The starting design was an antibody Fv modelled against a Clostridium protein related to the phenylpyruvate tautomerase MIF. No binding was measured; every structure and outcome here was computed.

Target: MPFIKANISTSVSNEKEVAIKVGFGKAIQLIPGKTEAGLMVEIVENCTLYLAGNQDAKTAYIKVELMGDLTDENSNNITAAICELLEKELSIPQNRIYVTYESIRLWGCNGKNF

Starting design: VH: QVQLVQSGAEVKKPGASVKVSCKASGYTFTSRFMHWVRQAPGQGLEYMGWIYPGAGVTNYAQKFQGRVTMTRDTSISTVYMEVRRLRSDDTAVYYCATEGGRDFVWGQGTLVTVSS VL: DIVMTQSPSSLSASVGDRVTITCRASQNISNFLHWYQHEPGKAPKLLIYAASTLKGGVTSRFSGSGSGTDFTLTISTLQPEDFATYYCLQIGLSPDTFGGGTKVDIK

In silico complex, binder last:
Amino acid sequence: MPFIKANISTSVSNEKEVAIKVGFGKAIQLIPGKTEAGLMVEIVENCTLYLAGNQDAKTAYIKVELMGDLTDENSNNITAAICELLEKELSIPQNRIYVTYESIRLWGCNGKNF
Amino acid sequence: QVQLVQSGAEVKKPGASVKVSCKASGYTFTSRFMHWVRQAPGQGLEYMGWIYPGAGVTNYAQKFQGRVTMTRDTSISTVYMEVRRLRSDDTAVYYCATEGGRDFVWGQGTLVTVSS
Amino acid sequence: DIVMTQSPSSLSASVGDRVTITCRASQNISNFLHWYQHEPGKAPKLLIYAASTLKGGVTSRFSGSGSGTDFTLTISTLQPEDFATYYCLQIGLSPDTFGGGTKVDIK
Repeated sequence: MPFIKANISTSVSNEKEVAIKVGFGKAIQLIPGKTEAGLMVEIVENCTLYLAGNQDAKTAYIKVELMGDLTDENSNNITAAICELLEKELSIPQNRIYVTYESIRLWGCNGKNF
Repeated sequence: QVQLVQSGAEVKKPGASVKVSCKASGYTFTSRFMHWVRQAPGQGLEYMGWIYPGAGVTNYAQKFQGRVTMTRDTSISTVYMEVRRLRSDDTAVYYCATEGGRDFVWGQGTLVTVSS
Repeated sequence: DIVMTQSPSSLSASVGDRVTITCRASQNISNFLHWYQHEPGKAPKLLIYAASTLKGGVTSRFSGSGSGTDFTLTISTLQPEDFATYYCLQIGLSPDTFGGGTKVDIK
């Protein structure tokens, strides 16, 4: 059951929110066996973000959490898809986008763990 | 400028295979999803699936699972879509498409005719 | 795969008529639905993004409404150039799926 949290330094219009959610849904499918049906997405706009000590350009921090194994190759593919998406939709320079990954051992849903 | 250019029309016999190409330019080829859609004469649009060229990962609509294969050659920014075991009802115009902001940018279409 | 049921499959209407086309999704897709206009031999043209947002450059005669499972495209005053087939496309869950289409004929 993957979770993607996007922290965005600017506002995000309703139209861009739809594009980003759809794009994250496709990006998660680059991991074998993951589907959008199990994906939760959180978009937080107007975040106070500094990179290299400054806010000179738009900035984003994206956290990807999932159960199961994640290879370096699969994570790199998701990073590429997310960076392209955010630059295309929000004009965030890709070198100001961080994407981090964590494999979560225990995950609860509907009153019990998977 | 995002642009997709497809291979030319093809005529095939039932039971054969067809492979349609789609060459992309104007964006980072490996980082955007490429979609395939077809329309048979007198029929509606039918979504076939997507490929992510950076990884070669594919997702096919259920109807096409097992008969359709999508591949790519990143050195020439080209996606291929192959339909095997062709039937007369596979006669259609086949389109590739990629995202160019809020909507798709479409290729010009490739007519595939399957006749005995 | 999500099934999109579009109705009617065809209709005839006069210039100036109000035309309504519906799509129903087999499960909740929130507002993740596009409406396209399509003429054979041409690429589909996006009219409405995310159920109700009119794409820039598209005439305001077109409007979209709905969320969840039931969606409507409305042409307020049909014009001769609106001859086409109209499709909904759900983008909420992969794979994307089209409705069966609605052919709009004048008369």

Binder residues are marked heavy or light and numbered sequentially along each chain, not by an antibody scheme. All others belong to the target.

The Fv sat on a largely helical surface. Heavy Phe33, Trp50, Tyr52 and Val57 covered the area around Lys26, Gln29, Leu30 and Ala81, while heavy Arg32, Glu99 and Arg102 formed salt bridges. The light chain lay along Glu15, Val18 and Val22. Each round was compared with the template, the best design up to that point.

## Round 1

Light Leu93→Gln replaced a CDR-L3 residue resting against Glu36. The swap left an equally good predicted binder, and the template stayed. Gln only grazed Glu36, suggesting that this contact contributed little.

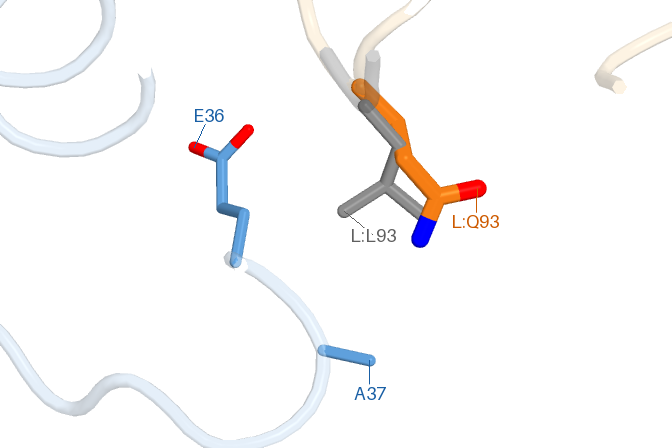
Light Leu93→Gln near Glu36 and Ala37, with the old side chain gray, the new one orange and target residues blue. The close-ups each come from a single predicted structure, whose polar contacts are dashed; the text follows the consensus of the predictions, so the two can differ.

## Round 2

Heavy Phe33→Leu removed a CDR-H1 ring lying on Lys26 and Leu30. According to the prediction, the binder became far worse at holding the target. It could not be placed reliably. Leu, although hydrophobic, probably could not replace the ring's broad, flat surface.

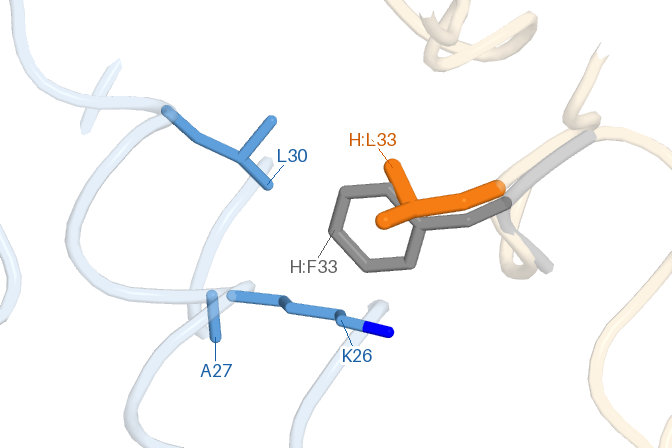
Heavy Phe33→Leu beside Lys26, Ala27 and Leu30.

## Round 3

Heavy Tyr52→Phe + light Tyr49→Arg changed both chains. The CDR-H2 tyrosine had contacted Leu30 and Ala81 and hydrogen-bonded to the backbone of Asn77 and Ala81. The light framework tyrosine had touched Glu15 and Val18 and bonded to the Ala19 backbone.

Against the template, the variant was predicted to bind tighter, and both swaps were kept. Heavy Phe52 fitted against Leu30, Asn77 and Ala81 without hydrogen bonds. Light Arg49 formed salt bridges with Glu15 and Glu89, despite the nearby positive Lys16. Charge pairing may have helped, but neither swap was tested alone.

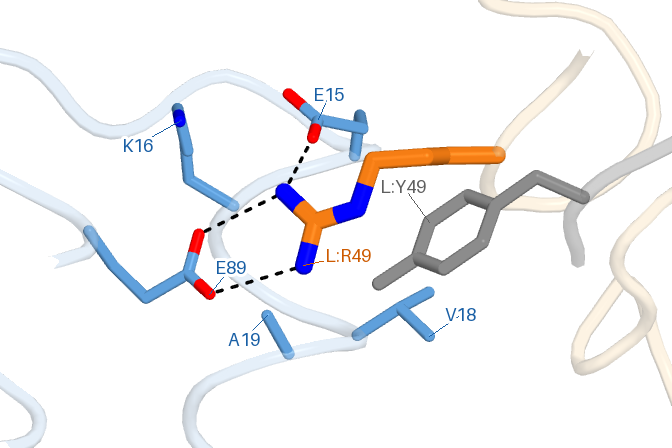
Light Tyr49→Arg among Glu15, Lys16, Val18, Ala19 and Glu89.

## Round 4

Light Thr53→Ile + light Ile91→Val altered a CDR-L2 contact with Glu15 and a CDR-L3 contact with Val22. With these swaps, the binder was expected to hold the target less firmly, and both were dropped. Light Ile53 touched Asn14 and Glu15, and light Val91 still reached Val22. However, light Arg49 lost its bridge to Glu89 and heavy Trp50 its contact with Lys26, possible costs attributable to neither swap individually.

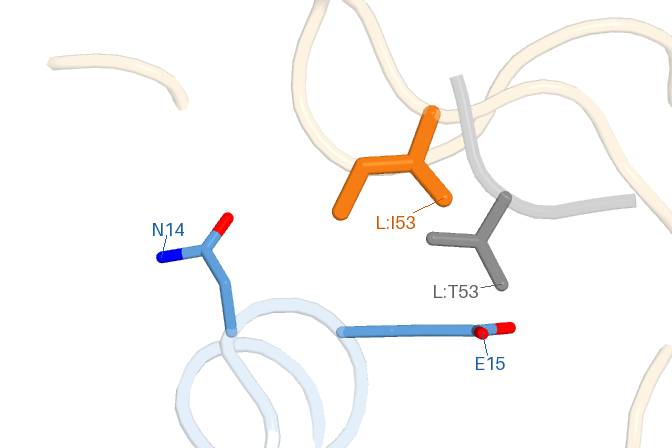
Light Thr53→Ile next to Asn14 and Glu15.

## Round 5

Heavy Val57→Thr added polarity where CDR-H2 met Leu30. Predicted affinity stood level with that of the template, which was retained. Thr kept the contact, probably because its branched shape closely matches that of Val.

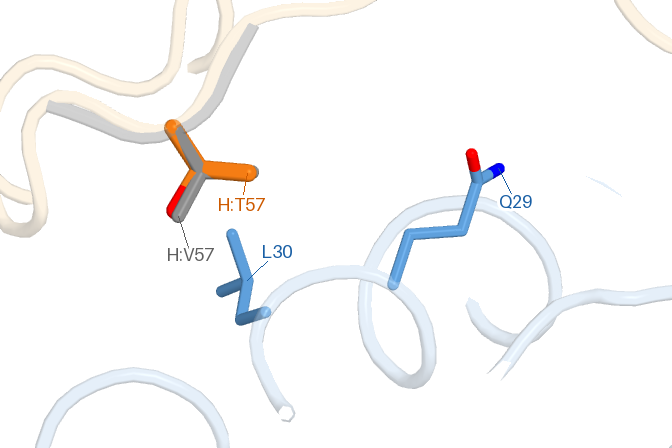
Heavy Val57→Thr near Gln29 and Leu30.

## Round 6

Heavy Arg102→Tyr replaced a CDR-H3 residue that had initially paired with Glu15 but had no lasting target contact in the template. The swap was classed as affinity-enhancing in the prediction and was carried forward. Tyr made no lasting contact either, so the contacts did not explain the gain.

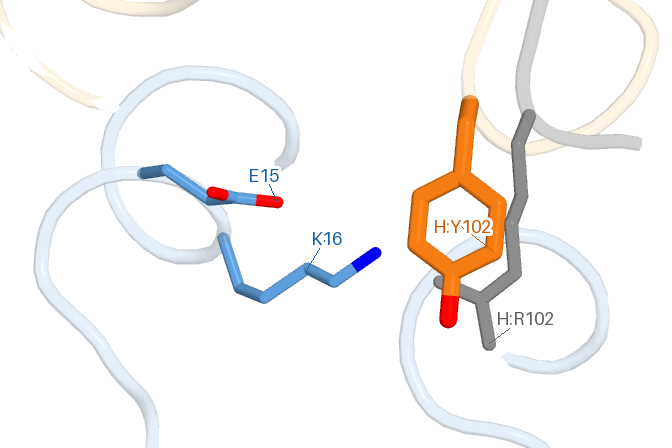
Heavy Arg102→Tyr with Glu15 and Lys16.

## Round 7

Light Leu93→Gln was tried again, with Leu now only brushing Glu36. It left the binder about as strong in the model and was not adopted. Gln had no consistent target contact, again suggesting a peripheral position.

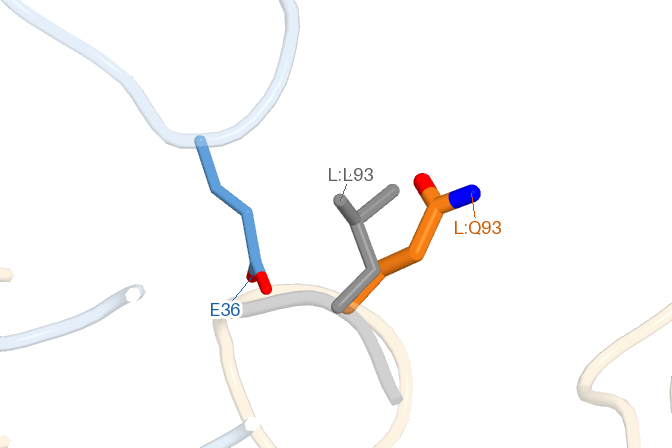
Light Leu93→Gln with Glu36.

## Round 8

Heavy Tyr102→Leu exchanged a ring that made no regular target contact for an aliphatic side chain. The prediction made the binder no better or worse at holding the target, so Tyr stayed. Leu just reached Lys16. Shedding the arginine may therefore have mattered more in round 6 than gaining a ring.

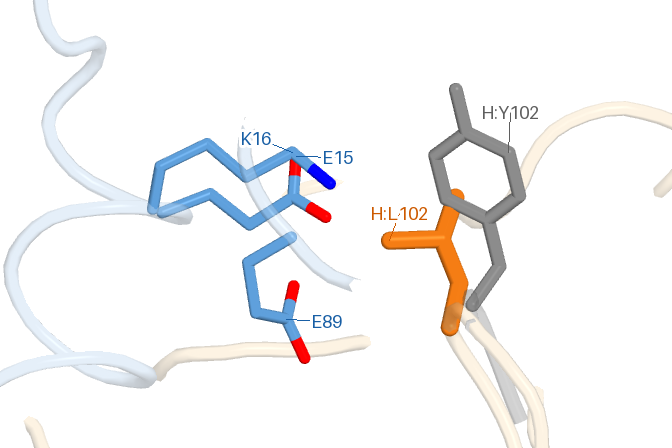
Heavy Tyr102→Leu with Glu15, Lys16 and Glu89.

## Round 9

Heavy Phe33→Ser + heavy Gly101→Thr changed the ring on Lys26 and Leu30 and a CDR-H3 glycine skimming Lys88 and Glu89. The variant was predicted to bind far more weakly than the template. No dependable binding geometry emerged. Round 2 suggested that losing the ring could suffice, though the glycine swap may also have hurt.

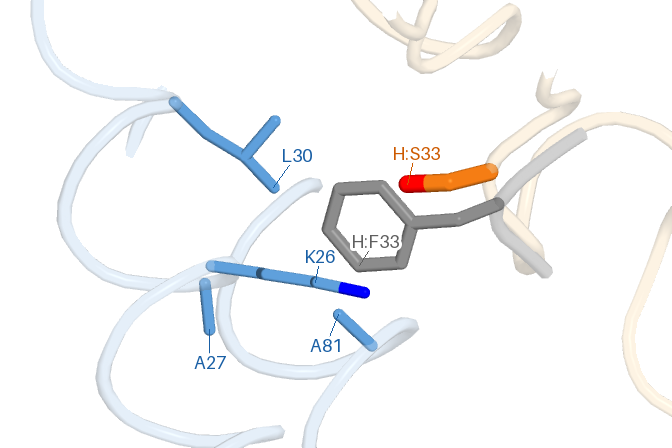
Heavy Phe33→Ser beside Lys26, Ala27, Leu30 and Ala81.

## Round 10

Light Arg49→Tyr + light Ile91→Val replaced the arginine bridging Glu15 and Glu89 and shortened the side chain on Val22. With this pair, the modelled binder held the target much less firmly. Light Tyr49 merely leaned on Glu15, light Val91 kept Val22, and heavy Phe52 lost Asn77. The missing salt bridges were a plausible cause, but light Ile91→Val, shared with round 4, could have contributed.

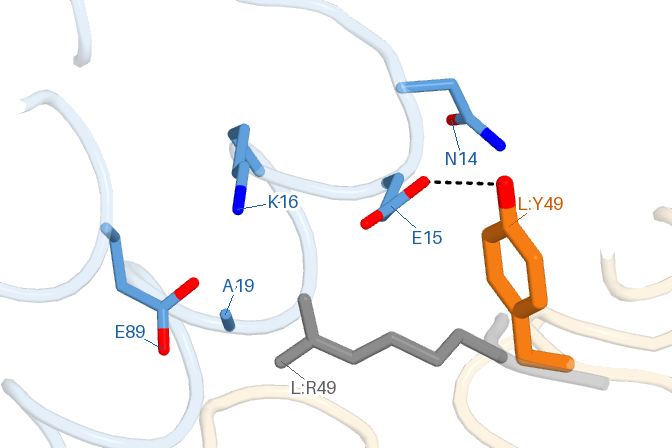
Light Arg49→Tyr among Asn14, Glu15, Lys16, Ala19 and Glu89.

## Round 11

Heavy Arg32→Tyr changed a CDR-H1 residue that lay against Glu84 and Lys88 and formed a salt bridge with Glu84. Computed affinity fell below the template's, so Arg remained. Tyr touched and hydrogen-bonded to Glu84, but a neutral hydroxyl was apparently a poor substitute for the charge pair.

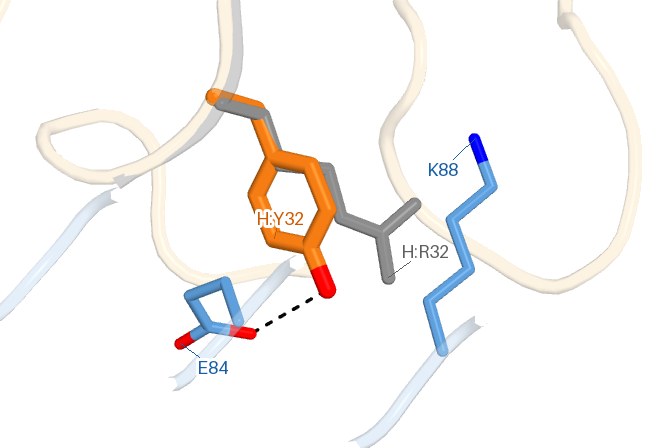
Heavy Arg32→Tyr near Glu84 and Lys88.

## Round 12

Heavy Val57→Leu enlarged the side chain touching Leu30. The prediction classed it as strongly affinity-reducing, and it was discarded. The contact persisted, leaving no clear explanation. Since Thr had been tolerated, the position may have needed a compact, beta-branched shape.

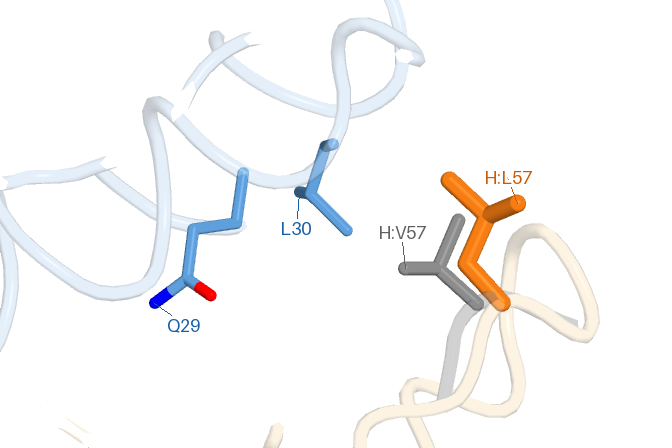
Heavy Val57→Leu near Gln29 and Leu30.

## Round 13

Heavy Phe52→Leu removed the ring set against Leu30, Asn77 and Ala81. This left a far weaker predicted binder, with no trustworthy placement on the target. Both Tyr and Phe had supported binding in the models, so the patch probably needed an aromatic face.

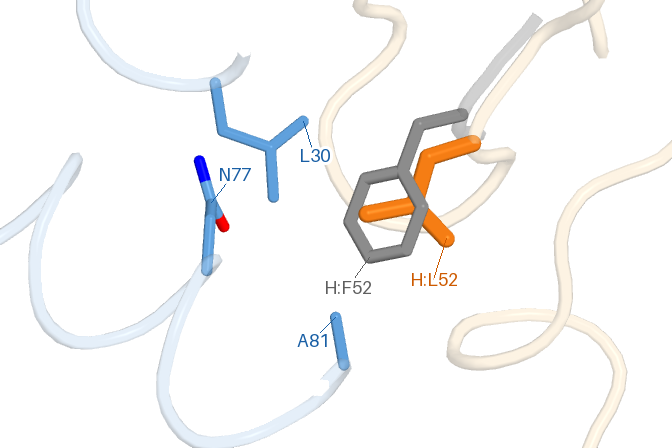
Heavy Phe52→Leu beside Leu30, Asn77 and Ala81.

## Round 14

Light Ile91→Gly deleted the side chain resting on Val22. According to the prediction, the binder became better at holding the target, and it became the template.

The Fv shifted, leaving the glycine only faintly in touch with Gln29. Heavy Tyr102 now met Val22, heavy Phe33 gained Ala27, and heavy Trp50 traded Gln29 for Leu30. Heavy Ala55 and Val57 lost their contacts with Asn77 and Leu30, respectively. Removing the whole side chain probably allowed a new seating that trimming it to Val had not.

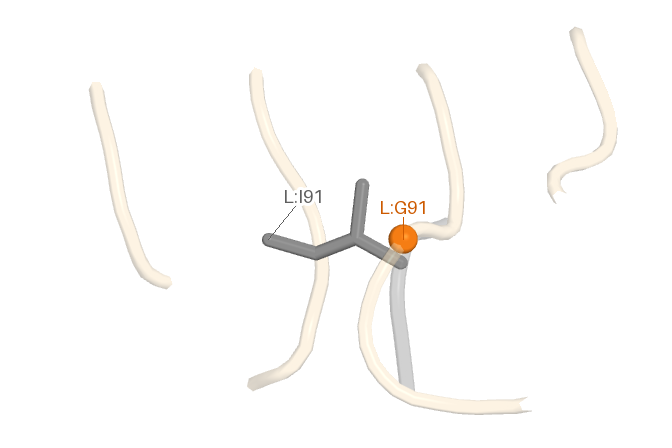
Light Ile91→Gly, with the old binder laid onto the new pose and no target residue near enough to draw.

## Round 15

Heavy Trp50→Ile replaced a large CDR-H2 ring system covering Lys26 and Leu30. Compared with the template, the variant was predicted to bind far more weakly. Ile scarcely reached Lys26, probably being too small to cover the patch. Heavy Tyr102 gained a hydrogen bond to Lys26, but backbone hydrogen bonds from heavy Gly100 to Lys88 and light Gly92 to Glu36 disappeared.

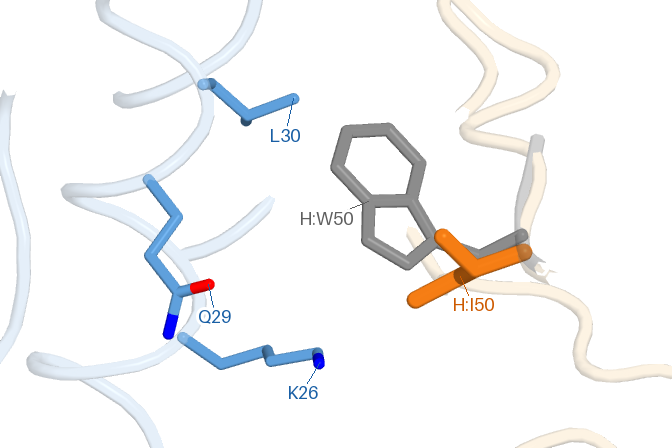
Heavy Trp50→Ile near Lys26, Gln29 and Leu30.

## Final design

The best design came from round 14 and carried heavy Tyr52→Phe + heavy Arg102→Tyr + light Tyr49→Arg + light Ile91→Gly. It was predicted to bind far better than the start, with a confidently modelled interface.

Final sequence: VH: QVQLVQSGAEVKKPGASVKVSCKASGYTFTSRFMHWVRQAPGQGLEYMGWIFPGAGVTNYAQKFQGRVTMTRDTSISTVYMEVRRLRSDDTAVYYCATEGGYDFVWGQGTLVTVSS VL: DIVMTQSPSSLSASVGDRVTITCRASQNISNFLHWYQHEPGKAPKLLIRAASTLKGGVTSRFSGSGSGTDFTLTISTLQPEDFATYYCLQGGLSPDTFGGGTKVDIK

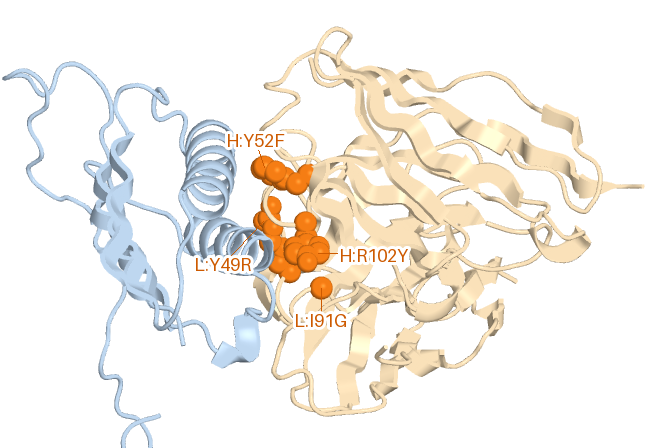
The final complex, with the target pale blue, the binder pale orange and side chains differing from the start as orange spheres.

## What the target wants

The predictions favored aromatic side chains at heavy 33, 50 and 52, together covering Lys26, Ala27, Leu30, Asn77 and Ala81. Around them, they favored complementary charges: heavy Arg32 against Glu84 and, less cleanly isolated, light Arg49 against Glu15 and Glu89. The final model also paired heavy Asp103 with Lys88 and light Asp96 with Lys26, though neither was varied.

Gly was preferred at light 91, and an uncharged residue at heavy 102, where Tyr ultimately covered Val22 and Lys26. Before the shift, light 93 tolerated Gln and heavy 57 tolerated Thr. The predictions argued against aliphatic replacements for the three central aromatics, Leu at heavy 57, and giving up the salt bridges to the target's glutamates at heavy 32 and light 49.